# An antibody Fv against ribosomal protein bS6

The starting design was an antibody Fv that lay across the strands and an adjoining loop of small ribosomal subunit protein bS6 from Nitratiruptor sp. All structures and binding effects described here are model predictions, not experimental findings.

Target: MRHYETLFVLKPTLTDEESKAKFEFIKEVIQNNGGEIVATEDLGVRKLAYPIQKFERGHYYIIYFTAPSHTVLELERIYRITEDVIRFLTIKYETKKDISAWEKMVERAKKLSGQTNSEAKEEANENV

Starting design: VH: EVQLVESGGGLVQPGGSLRLSCAASGFTFSDFTMNWVRQAPGKGLEWVGEIFSKSNSYTTHYAESVKGRFTISRDDSKNSLYLQMNSLKTEDTAVYYCARFSYYPGPGPNENEGVAPWGQGTTVTVSS VL: DIVMTQTPLSLSVTPGQPASISCKSSQSFSPALALLHLNWVLQKPGQSPQRLIYELTKRDSGVPDRFSGSGSGTDFTLKISRVEAEDVGVYYCMQGFGPTTFGQGTKLEIK

This is the structural model for those sequences.
């Protein structure tokens, strides 16, 4: 079992419901292929560093997971055939220093996920 | 060769208006987000705003310091970026740069689109 | 907006010695986000700004290998392994994930 971060970007034209459904689908791909989801981040619609399919923005998600190495091969195969995924990047954390950093990212993501949910409910009048 | 050339700077009184232009060449201007950045005398860089490509509905975003006073526009048929500045204040005194931050990573298939060009700047002085 | 805070704001270095510039963000960047959106810009005296480092660690064309970028989370670093006279100028960290923001700049001078 190795430590991974995967970032993927969905077309900005998806509704919130469509984006959430695609996000859950990607999590299932990881879980069905021997992975364990540890933390996630929903970063919302953000700029791309360069245009992809003429999109200049996309809906960013990050998943922190542990898995055997073959899980990433299947995950990236699924990314490539999933039309709504316009960009992805998977990072492997190998050294003890890397894994310590990964654990800090996981803890931060869990805290932000709880805080983000609370802010969305508390600041409904300020949401876009 | 990729070039951005600003023009239209000058001396203007507080409360006045000025229109800056940026002529682009050497790349497919219509595909990219364009940015304005300013630098007050002896100060750091301050992002002013951006305008997205036609494919992204020419959406604009502005720094809080200029919202409601400055308007970014573009004319893709002329490869030109514009900054309309109204209700100018003395703190708007700066060198104004146009820049393309979007790029293709590494050497890429098109060397001209792997760069992140800045213009030479045009000076705006707002003074009584 | 994501605030980028640089330290030090001014740095005076003897030629041949290393230099290090820190940049802290108000929001955490995972390694993947930093690899996509963290840049460094250099403005030499009397010149327009120019990209120095993009995608966190990649040197732009013509940038010597004595420059290196690194970081994740909230902490990012630009290192110069051996400062030379031509390295004088103001260094800015820059993020493009949210609305673009720059650090305040770090002025590098030769002692």
């Amino acid at each position: 079992m190795r430590h991974y971060e995967t970032l993927f970007v969905l077309k900005p034209t998806l509704t919130d419901e469509e984006s959430k459904a695609k996000f859950e689908f990607i999590k299932e791909v990881i879980q069905n292929n021997g992975g364990e989801i540890v933390a996630t981040e929903d970063l919302g619609v953000r700029k791309l560093a360069y245009p992809i399919q003429k999109f200049e923005r996309g809906h960013y998600y990050i998943i922190y997971f542990t898995a055997p190495s073959h899980t990433v091969l299947e995950l990236e195969r699924i990314y490539r055939i999933t039309e709504d995924v316009i960009r992805f990047l998977t990072i492997k954390y190998e050294t003890k220093k890397d894994i310590s950093a990964w654990e800090k990212m996981v803890e931060r993501a869990k805290k932000l996920s709880g805080q983000t949910n609370s802010e969305a409910k508390e600041e409904a009048n300020e949401n876009v | 060769e990729v070039q951005l050339v600003e023009s239209g700077g000058g001396l203007v009184q507080p409360g006045g208006s000025l229109r800056l232009s940026c002529a682009a060449s050497g790349f497919t201007f219509s595909d990219f987000t364009m940015n304005w950045v300013r630098q007050a005398p002896g100060k750091g860089l301050e992002w002013v705003g951006e305008i997205f490509s036609k494919s992204n509905s020419y959406t604009t975003h502005y720094a809080e310091s200029v919202k409601g006073r400055f308007t970014i526009s573009r004319d893709d048929s002329k490869n030109s970026l514009y900054l309309q500045m109204n209700s100018l204040k003395t703190e708007d005194t700066a060198v104004y740069y146009c820049a393309r931050f979007s790029y293709y990573p590494g050497p890429g298939p098109n060397e001209n689109e792997g760069v992140a060009p800045w213009g030479q700047g045009t000076t705006v002085t707002v003074s009584s | 907006d994501i605030v980028m805070t640089q330290t030090p704001l001014s740095l005076s270095v003897t030629p041949g010695q290393p230099a290090s510039i820190s940049c802290k963000s108000s929001q955490s960047f995972s390694p993947a986000l930093a690899l996509l959106h963290l840049n460094w810009v250099l403005q030499k005296p009397g010149q327009s700004p120019q990209r120095l480092i993009y995608e966190l660690t990649k040197r732009d064309s013509g940038v010597p290998d004595r420059f290196s970028g690194s970081g994740s989370g909230t902490d990012f670093t630009l290192k110069i392994s051996r400062v030379e006279a031509e390295d004088v100028g103001v260094y800015y960290c820059m993020q493009g994930f949210g609305p673009t923001t720059f650090g305040q700049g770090t002025k590098l001078e030769i002692k």

Numbering is sequential along each chain. Light CDR1 covered the target's strands, where light Ala32, Leu33, Leu35 and Leu36 met a hydrophobic patch formed by target Leu7, Leu43, Tyr60, Ile62 and Leu89. On the loop, heavy Thr33, Ser53 and Asn56 hydrogen-bonded to target Glu56, while heavy CDR3 rested against target Tyr50. Heavy Glu50 and light CDR3 held target Lys47.

## 1. Heavy Glu111Pro

The heavy Glu111Pro mutant seemed, in the prediction, to bind less strongly than the starting design. Neither residue at this CDR3 position made steady contact with the target. Heavy Tyr103 reached target Tyr50, but heavy Phe32 left target Pro51, and heavy Phe52 and light Gly98 released target Lys47. Proline may have acted indirectly by constraining the loop.

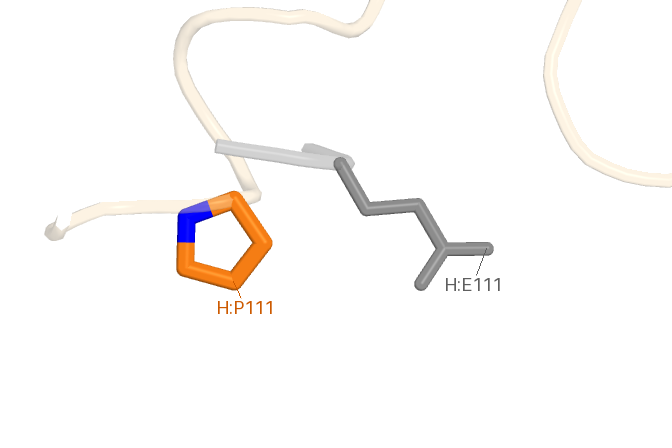
Heavy Glu111Pro, with the old side chain gray and the new one orange; target residues, blue in close-ups, are too distant to appear here. In every panel, a dashed line is a polar contact in that particular model; only those that persist from model to model count as bonds in the text.

## 2. Light Ser28Tyr + Pro31Ser

When it came to light Ser28Tyr + Pro31Ser, predicted binding got better, and this mutant became the incumbent. In CDR1, light Tyr28 lay against target helix residues Met105 and Arg108, which serine had only grazed. Light Pro31 had leaned on target Tyr93, whereas Ser31 hydrogen-bonded to it and, through its backbone, to target Glu5. Serine offers a hydroxyl and a backbone NH that proline lacks, though this mutant alone could not separate the swaps.

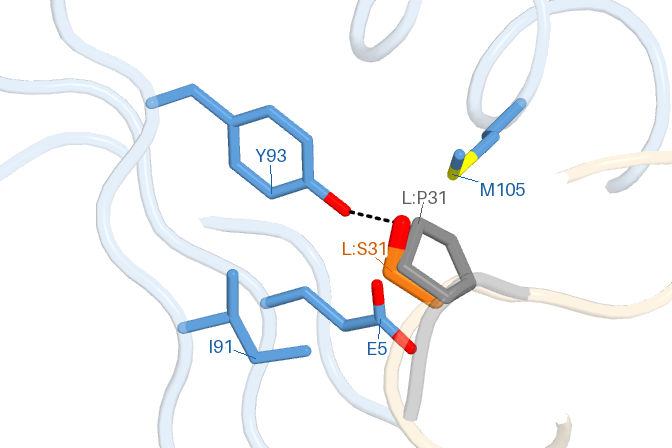
Light Pro31Ser with target Glu5, Ile91, Tyr93 and Met105.

## 3. Light Glu55Tyr

All told, the light Glu55Tyr mutant was predicted to bind more weakly than the incumbent. This CDR2 position traded a salt bridge with target Arg87 for packing and a hydrogen bond with target Tyr50. Heavy CDR3 gained contacts, but heavy Thr33 lost a hydrogen bond to target Glu56. The new contacts apparently did not repay the lost ones.

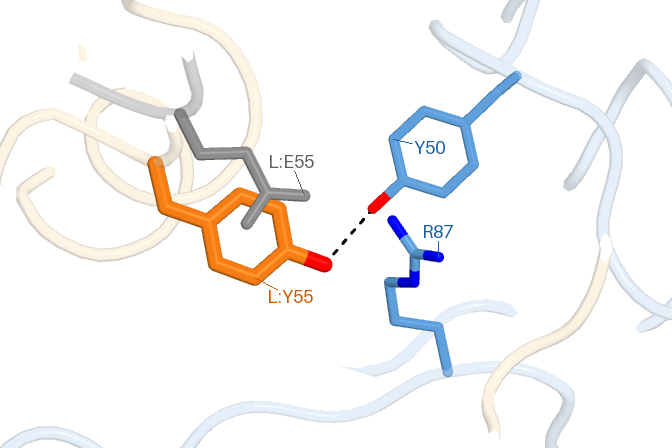
Light Glu55Tyr with target Tyr50 and Arg87.

## 4. Light His37Met

The light His37Met mutant kept its predicted affinity, and the incumbent stayed. In CDR1, histidine had touched target Ala49 and Tyr60 and hydrogen-bonded to the latter. Methionine retained only the packing against Tyr60, which suggested that the hydrogen bond was dispensable.

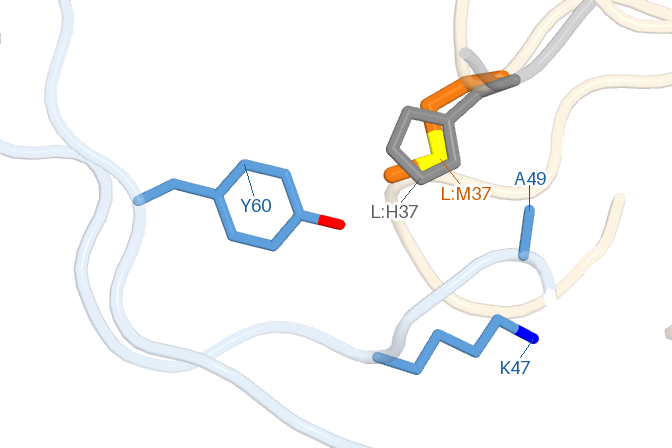
Light His37Met with target Lys47, Ala49 and Tyr60.

## 5. Light Ser31Arg + Phe97Gly

Consider light Ser31Arg + Phe97Gly. Relative to the incumbent, computed affinity was neither raised nor lowered, and the pair was set aside. Light Arg31 replaced serine's hydrogen bonds with packing against target Ile91 and Tyr93 and a salt bridge to target Asp98. In CDR3, light Gly97 gave up nearly all the ring's contact with target Leu43, Arg46 and Tyr60. A gain and a loss may have cancelled.

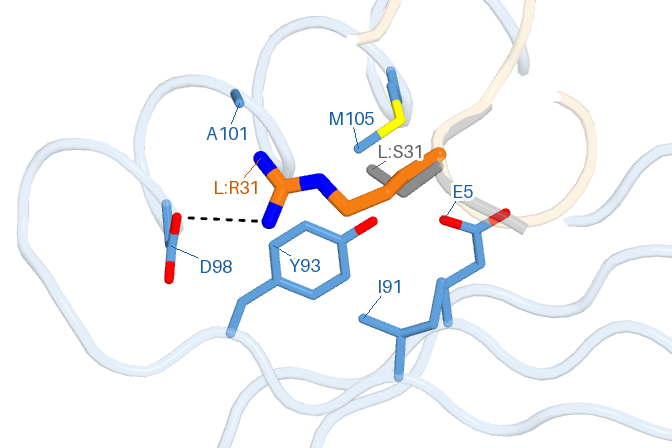
Light Ser31Arg with target residues including Glu5, Ile91, Tyr93 and Asp98.

## 6. Heavy Ser102Phe + light Glu55Trp

As modelled, heavy Ser102Phe + light Glu55Trp seemed to bind less strongly than the incumbent. Heavy Ser102 in CDR3 had sat against target Tyr50, while phenylalanine only brushed target Ala49. Light Trp55 lost the salt bridge to target Arg87 and found no steady partner. Neither large ring appeared to fit usefully, but the cost could not be assigned to either.

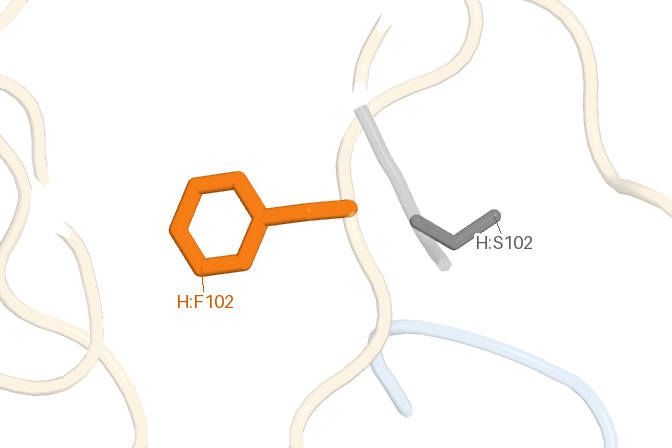
Heavy Ser102Phe, with the old binder laid onto the new pose and no target residue near enough to draw.

## 7. Heavy Phe52Asp

With heavy Phe52Asp, predicted binding got far worse. The CDR2 ring had rested against target Glu56 and Arg57, and with aspartate the Fv could not be placed reliably. There were thus no new contacts to read, but removing the ring and putting a negative charge near target Glu56 were plausible causes.

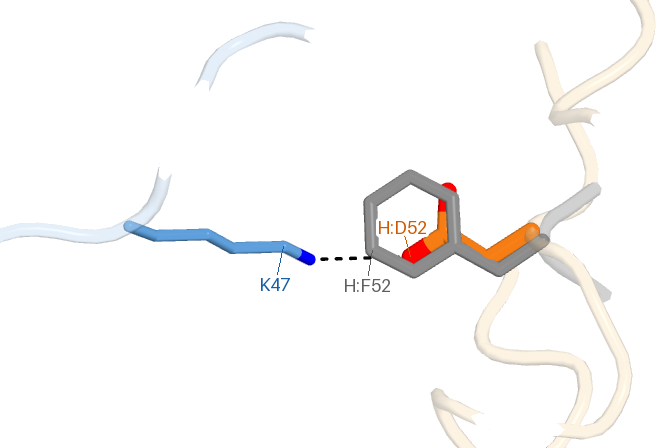
Heavy Phe52Asp with target Lys47, the old binder laid onto the new pose.

## 8. Light Leu35Phe

All told, the light Leu35Phe mutant was predicted to bind more strongly, and it became the incumbent. In CDR1, leucine had touched target Leu89 and Ile91, while phenylalanine touched only Leu89. The contacts did not explain the gain, although a broad ring might cover this hydrophobic strand surface better.

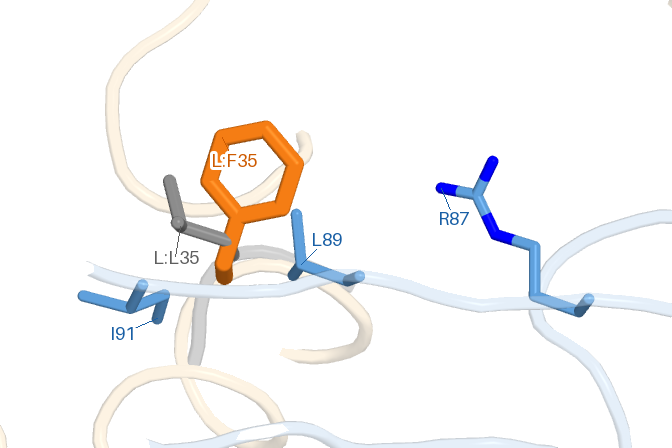
Light Leu35Phe with target Arg87, Leu89 and Ile91.

## 9. Heavy Phe101Leu + light Ser31Ile

The heavy Phe101Leu + light Ser31Ile mutant kept the incumbent's modelled affinity and was not carried forward. Heavy position 101 in CDR3 had no steady target contact either way. Light Ile31 exchanged hydrogen bonds to target Glu5 and Tyr93 for nonpolar contact with target Ile91 and Tyr93, possibly an even trade.

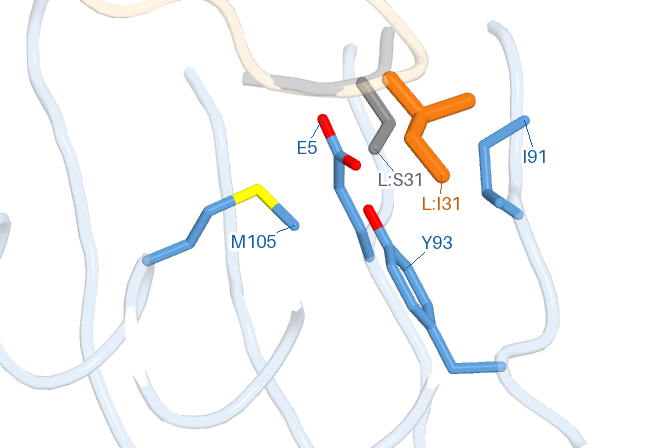
Light Ser31Ile with target Glu5, Ile91, Tyr93 and Met105.

## 10. Light His37Phe

Consider light His37Phe. Predicted affinity was raised, and this mutant replaced the incumbent. Phenylalanine kept histidine's contacts with target Leu48 and Ala49, and lay against target Tyr60 instead of hydrogen-bonding to it, while light Phe97 left that tyrosine. Since methionine had brought no gain, the site seemed to prefer a nonpolar ring to a flexible chain.

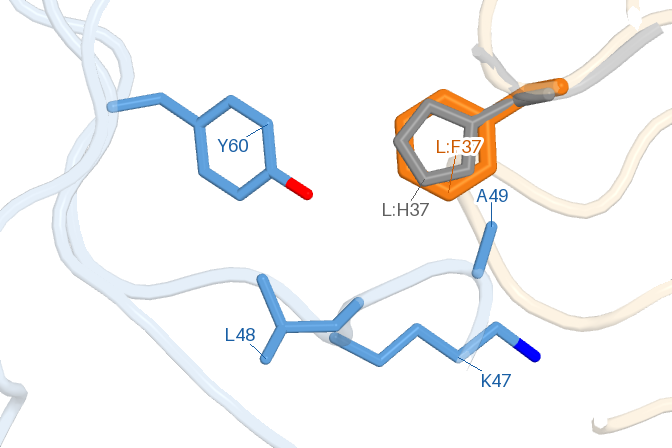
Light His37Phe with target Lys47, Leu48, Ala49 and Tyr60.

## 11. Heavy Thr59Asp

The heavy Thr59Asp mutant seemed, by prediction, to bind about as strongly as the incumbent, which stayed. In CDR2, threonine had scarcely reached target Arg57, and aspartate formed a salt bridge with it. Light Thr100, however, lost its hydrogen bond to target Lys47. Surface ion pairs compete with water, which may have limited the benefit.

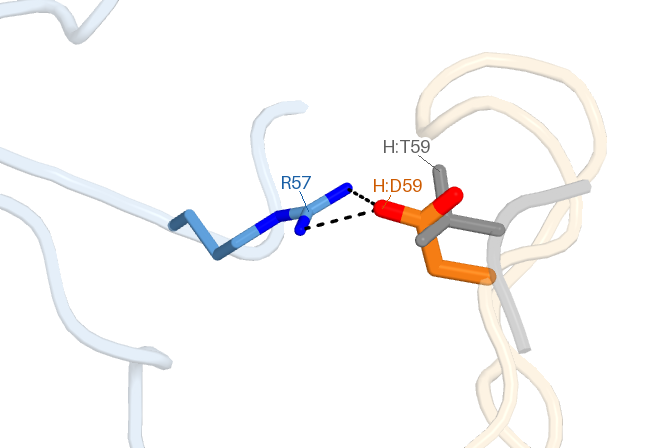
Heavy Thr59Asp with target Arg57.

## 12. Light Ser31Leu

When it came to light Ser31Leu, computed binding got worse. Leucine kept the backbone bond to target Glu5 and touched target Ile91 and Tyr93, but lost the hydrogen bond to Tyr93. Light Phe35 also came away from target Leu89. Arginine and isoleucine had been tolerated alongside other swaps, so leucine's particular shape may have mattered more than the missing hydroxyl.

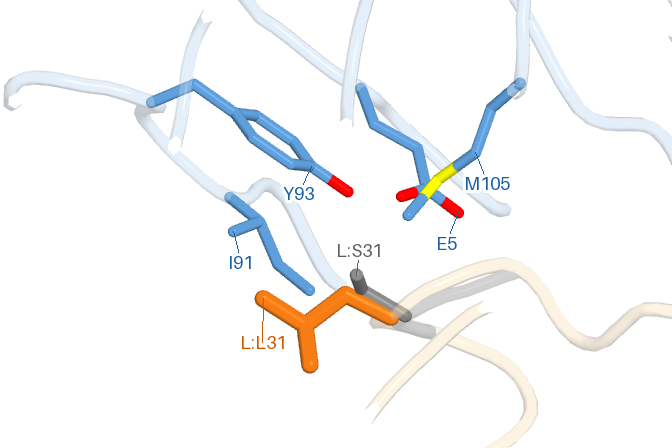
Light Ser31Leu with target Glu5, Ile91, Tyr93 and Met105.

## 13. Heavy Thr59Glu + light Gly96Asp

All told, heavy Thr59Glu + light Gly96Asp was predicted to bind more weakly than the incumbent. Heavy Glu59 formed a salt bridge with target Arg57, and light Asp96 in CDR3 formed one with target Lys47, where the old residues had made only glancing contact. Meanwhile, heavy Asp31 lost its salt bridge to target Lys54, and heavy Asn56 lost its bonds to the backbone of target Lys54 and Glu56. The looser hold on this loop, which either swap could have caused, may have outweighed the new pairs.

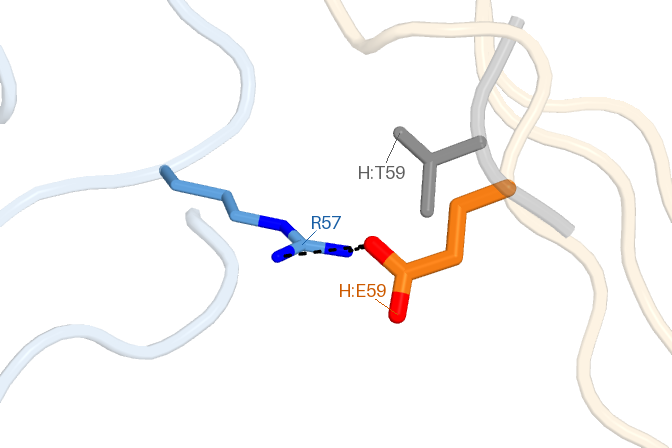
Heavy Thr59Glu with target Arg57.

## 14. Heavy Ser53Tyr

The heavy Ser53Tyr mutant lost predicted affinity. Like serine, the CDR2 tyrosine hydrogen-bonded to target Glu56, and it also reached the backbone of target Lys54. Yet heavy Thr33 lost its backbone bond to target Glu56, and heavy Phe32 and Phe52 left target Pro51 and Arg57, respectively. The larger side chain probably crowded its neighbours.

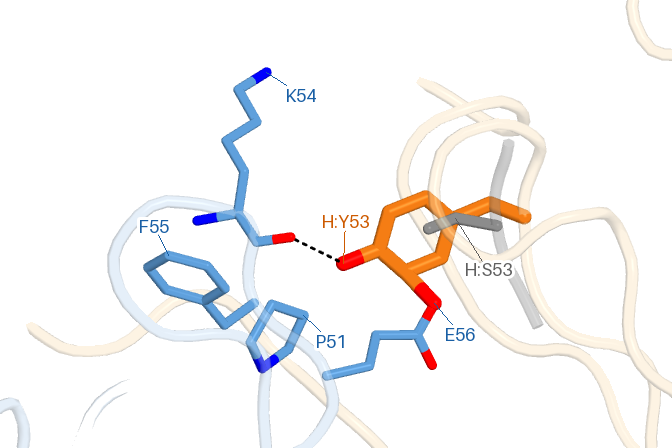
Heavy Ser53Tyr with target Pro51, Lys54, Phe55 and Glu56.

## 15. Light Glu55Val

Consider light Glu55Val. Relative to the incumbent, modelled affinity was greatly lowered. Glutamate had only skimmed target Tyr50 and Arg87 in this incumbent, and valine made no steady contact, so local changes did not explain so large a drop. Heavy Asp31, Phe32 and Phe52 lost contacts with target Lys54, Pro51 and Glu56, respectively, suggesting a wider shift in how the Fv sat.

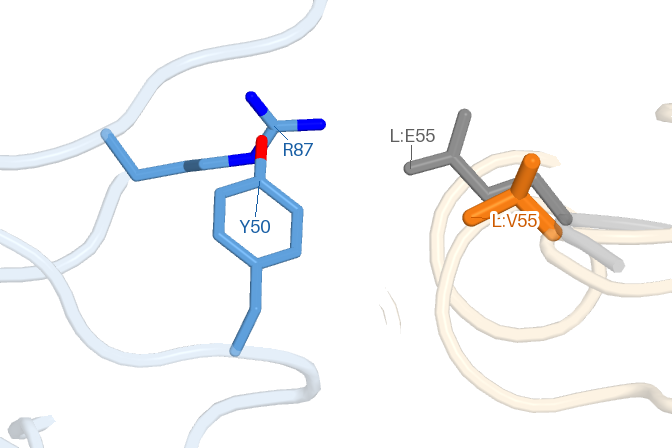
Light Glu55Val with target Tyr50 and Arg87.

## 16. Light Tyr28Ser

The light Tyr28Ser reversion seemed, as computed, to bind about as strongly as the incumbent, so tyrosine stayed. Serine kept contact with target Met105 but lost target Arg108, while light Ser31 engaged target Tyr93 more fully. This suggested that light Pro31Ser had supplied most of the gain in mutant 2, although the background had since changed.

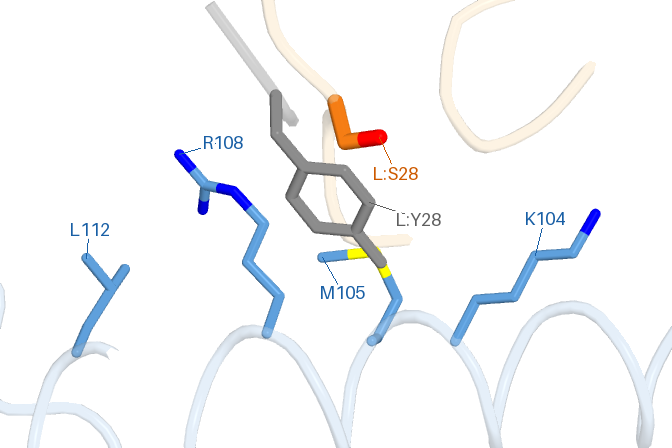
Light Tyr28Ser with target Lys104, Met105, Arg108 and Leu112.

## The resulting design and what the target wants

The best design was mutant 10, carrying light Ser28Tyr + Pro31Ser + Leu35Phe + His37Phe, all in CDR1. It was predicted to bind far better than the start, with a confidently modelled interface.

Final design: VH: EVQLVESGGGLVQPGGSLRLSCAASGFTFSDFTMNWVRQAPGKGLEWVGEIFSKSNSYTTHYAESVKGRFTISRDDSKNSLYLQMNSLKTEDTAVYYCARFSYYPGPGPNENEGVAPWGQGTTVTVSS VL: DIVMTQTPLSLSVTPGQPASISCKSSQYFSSALAFLFLNWVLQKPGQSPQRLIYELTKRDSGVPDRFSGSGSGTDFTLKISRVEAEDVGVYYCMQGFGPTTFGQGTKLEIK

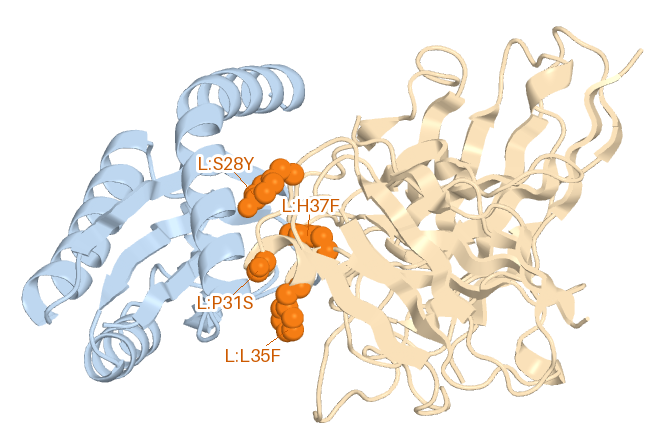
The whole final complex, with the target pale blue, the binder pale orange and side chains that differ from the start as orange spheres.

The predictions favored a largely hydrophobic light CDR1, with light Ala32, Leu33 and Leu36 around target Leu7, light Phe35 on target Leu89, and light Phe37 against target Leu48, Ala49 and Tyr60. At the patch's edge they favored light Ser31, bonded to target Glu5 and Tyr93, while light position 28 accepted serine or tyrosine.

On the heavy chain, they favored an aromatic ring at 52 and a small polar residue at 53, keeping heavy Thr33, Ser53 and Asn56 bonded to target Glu56. Mutants with new salt bridges brought no net gain. The predictions argued against proline at heavy 111, leucine at light 31, aromatic or hydrophobic replacements for light Glu55, and swaps that loosened the heavy chain's hold on the target from Pro51 to Arg57.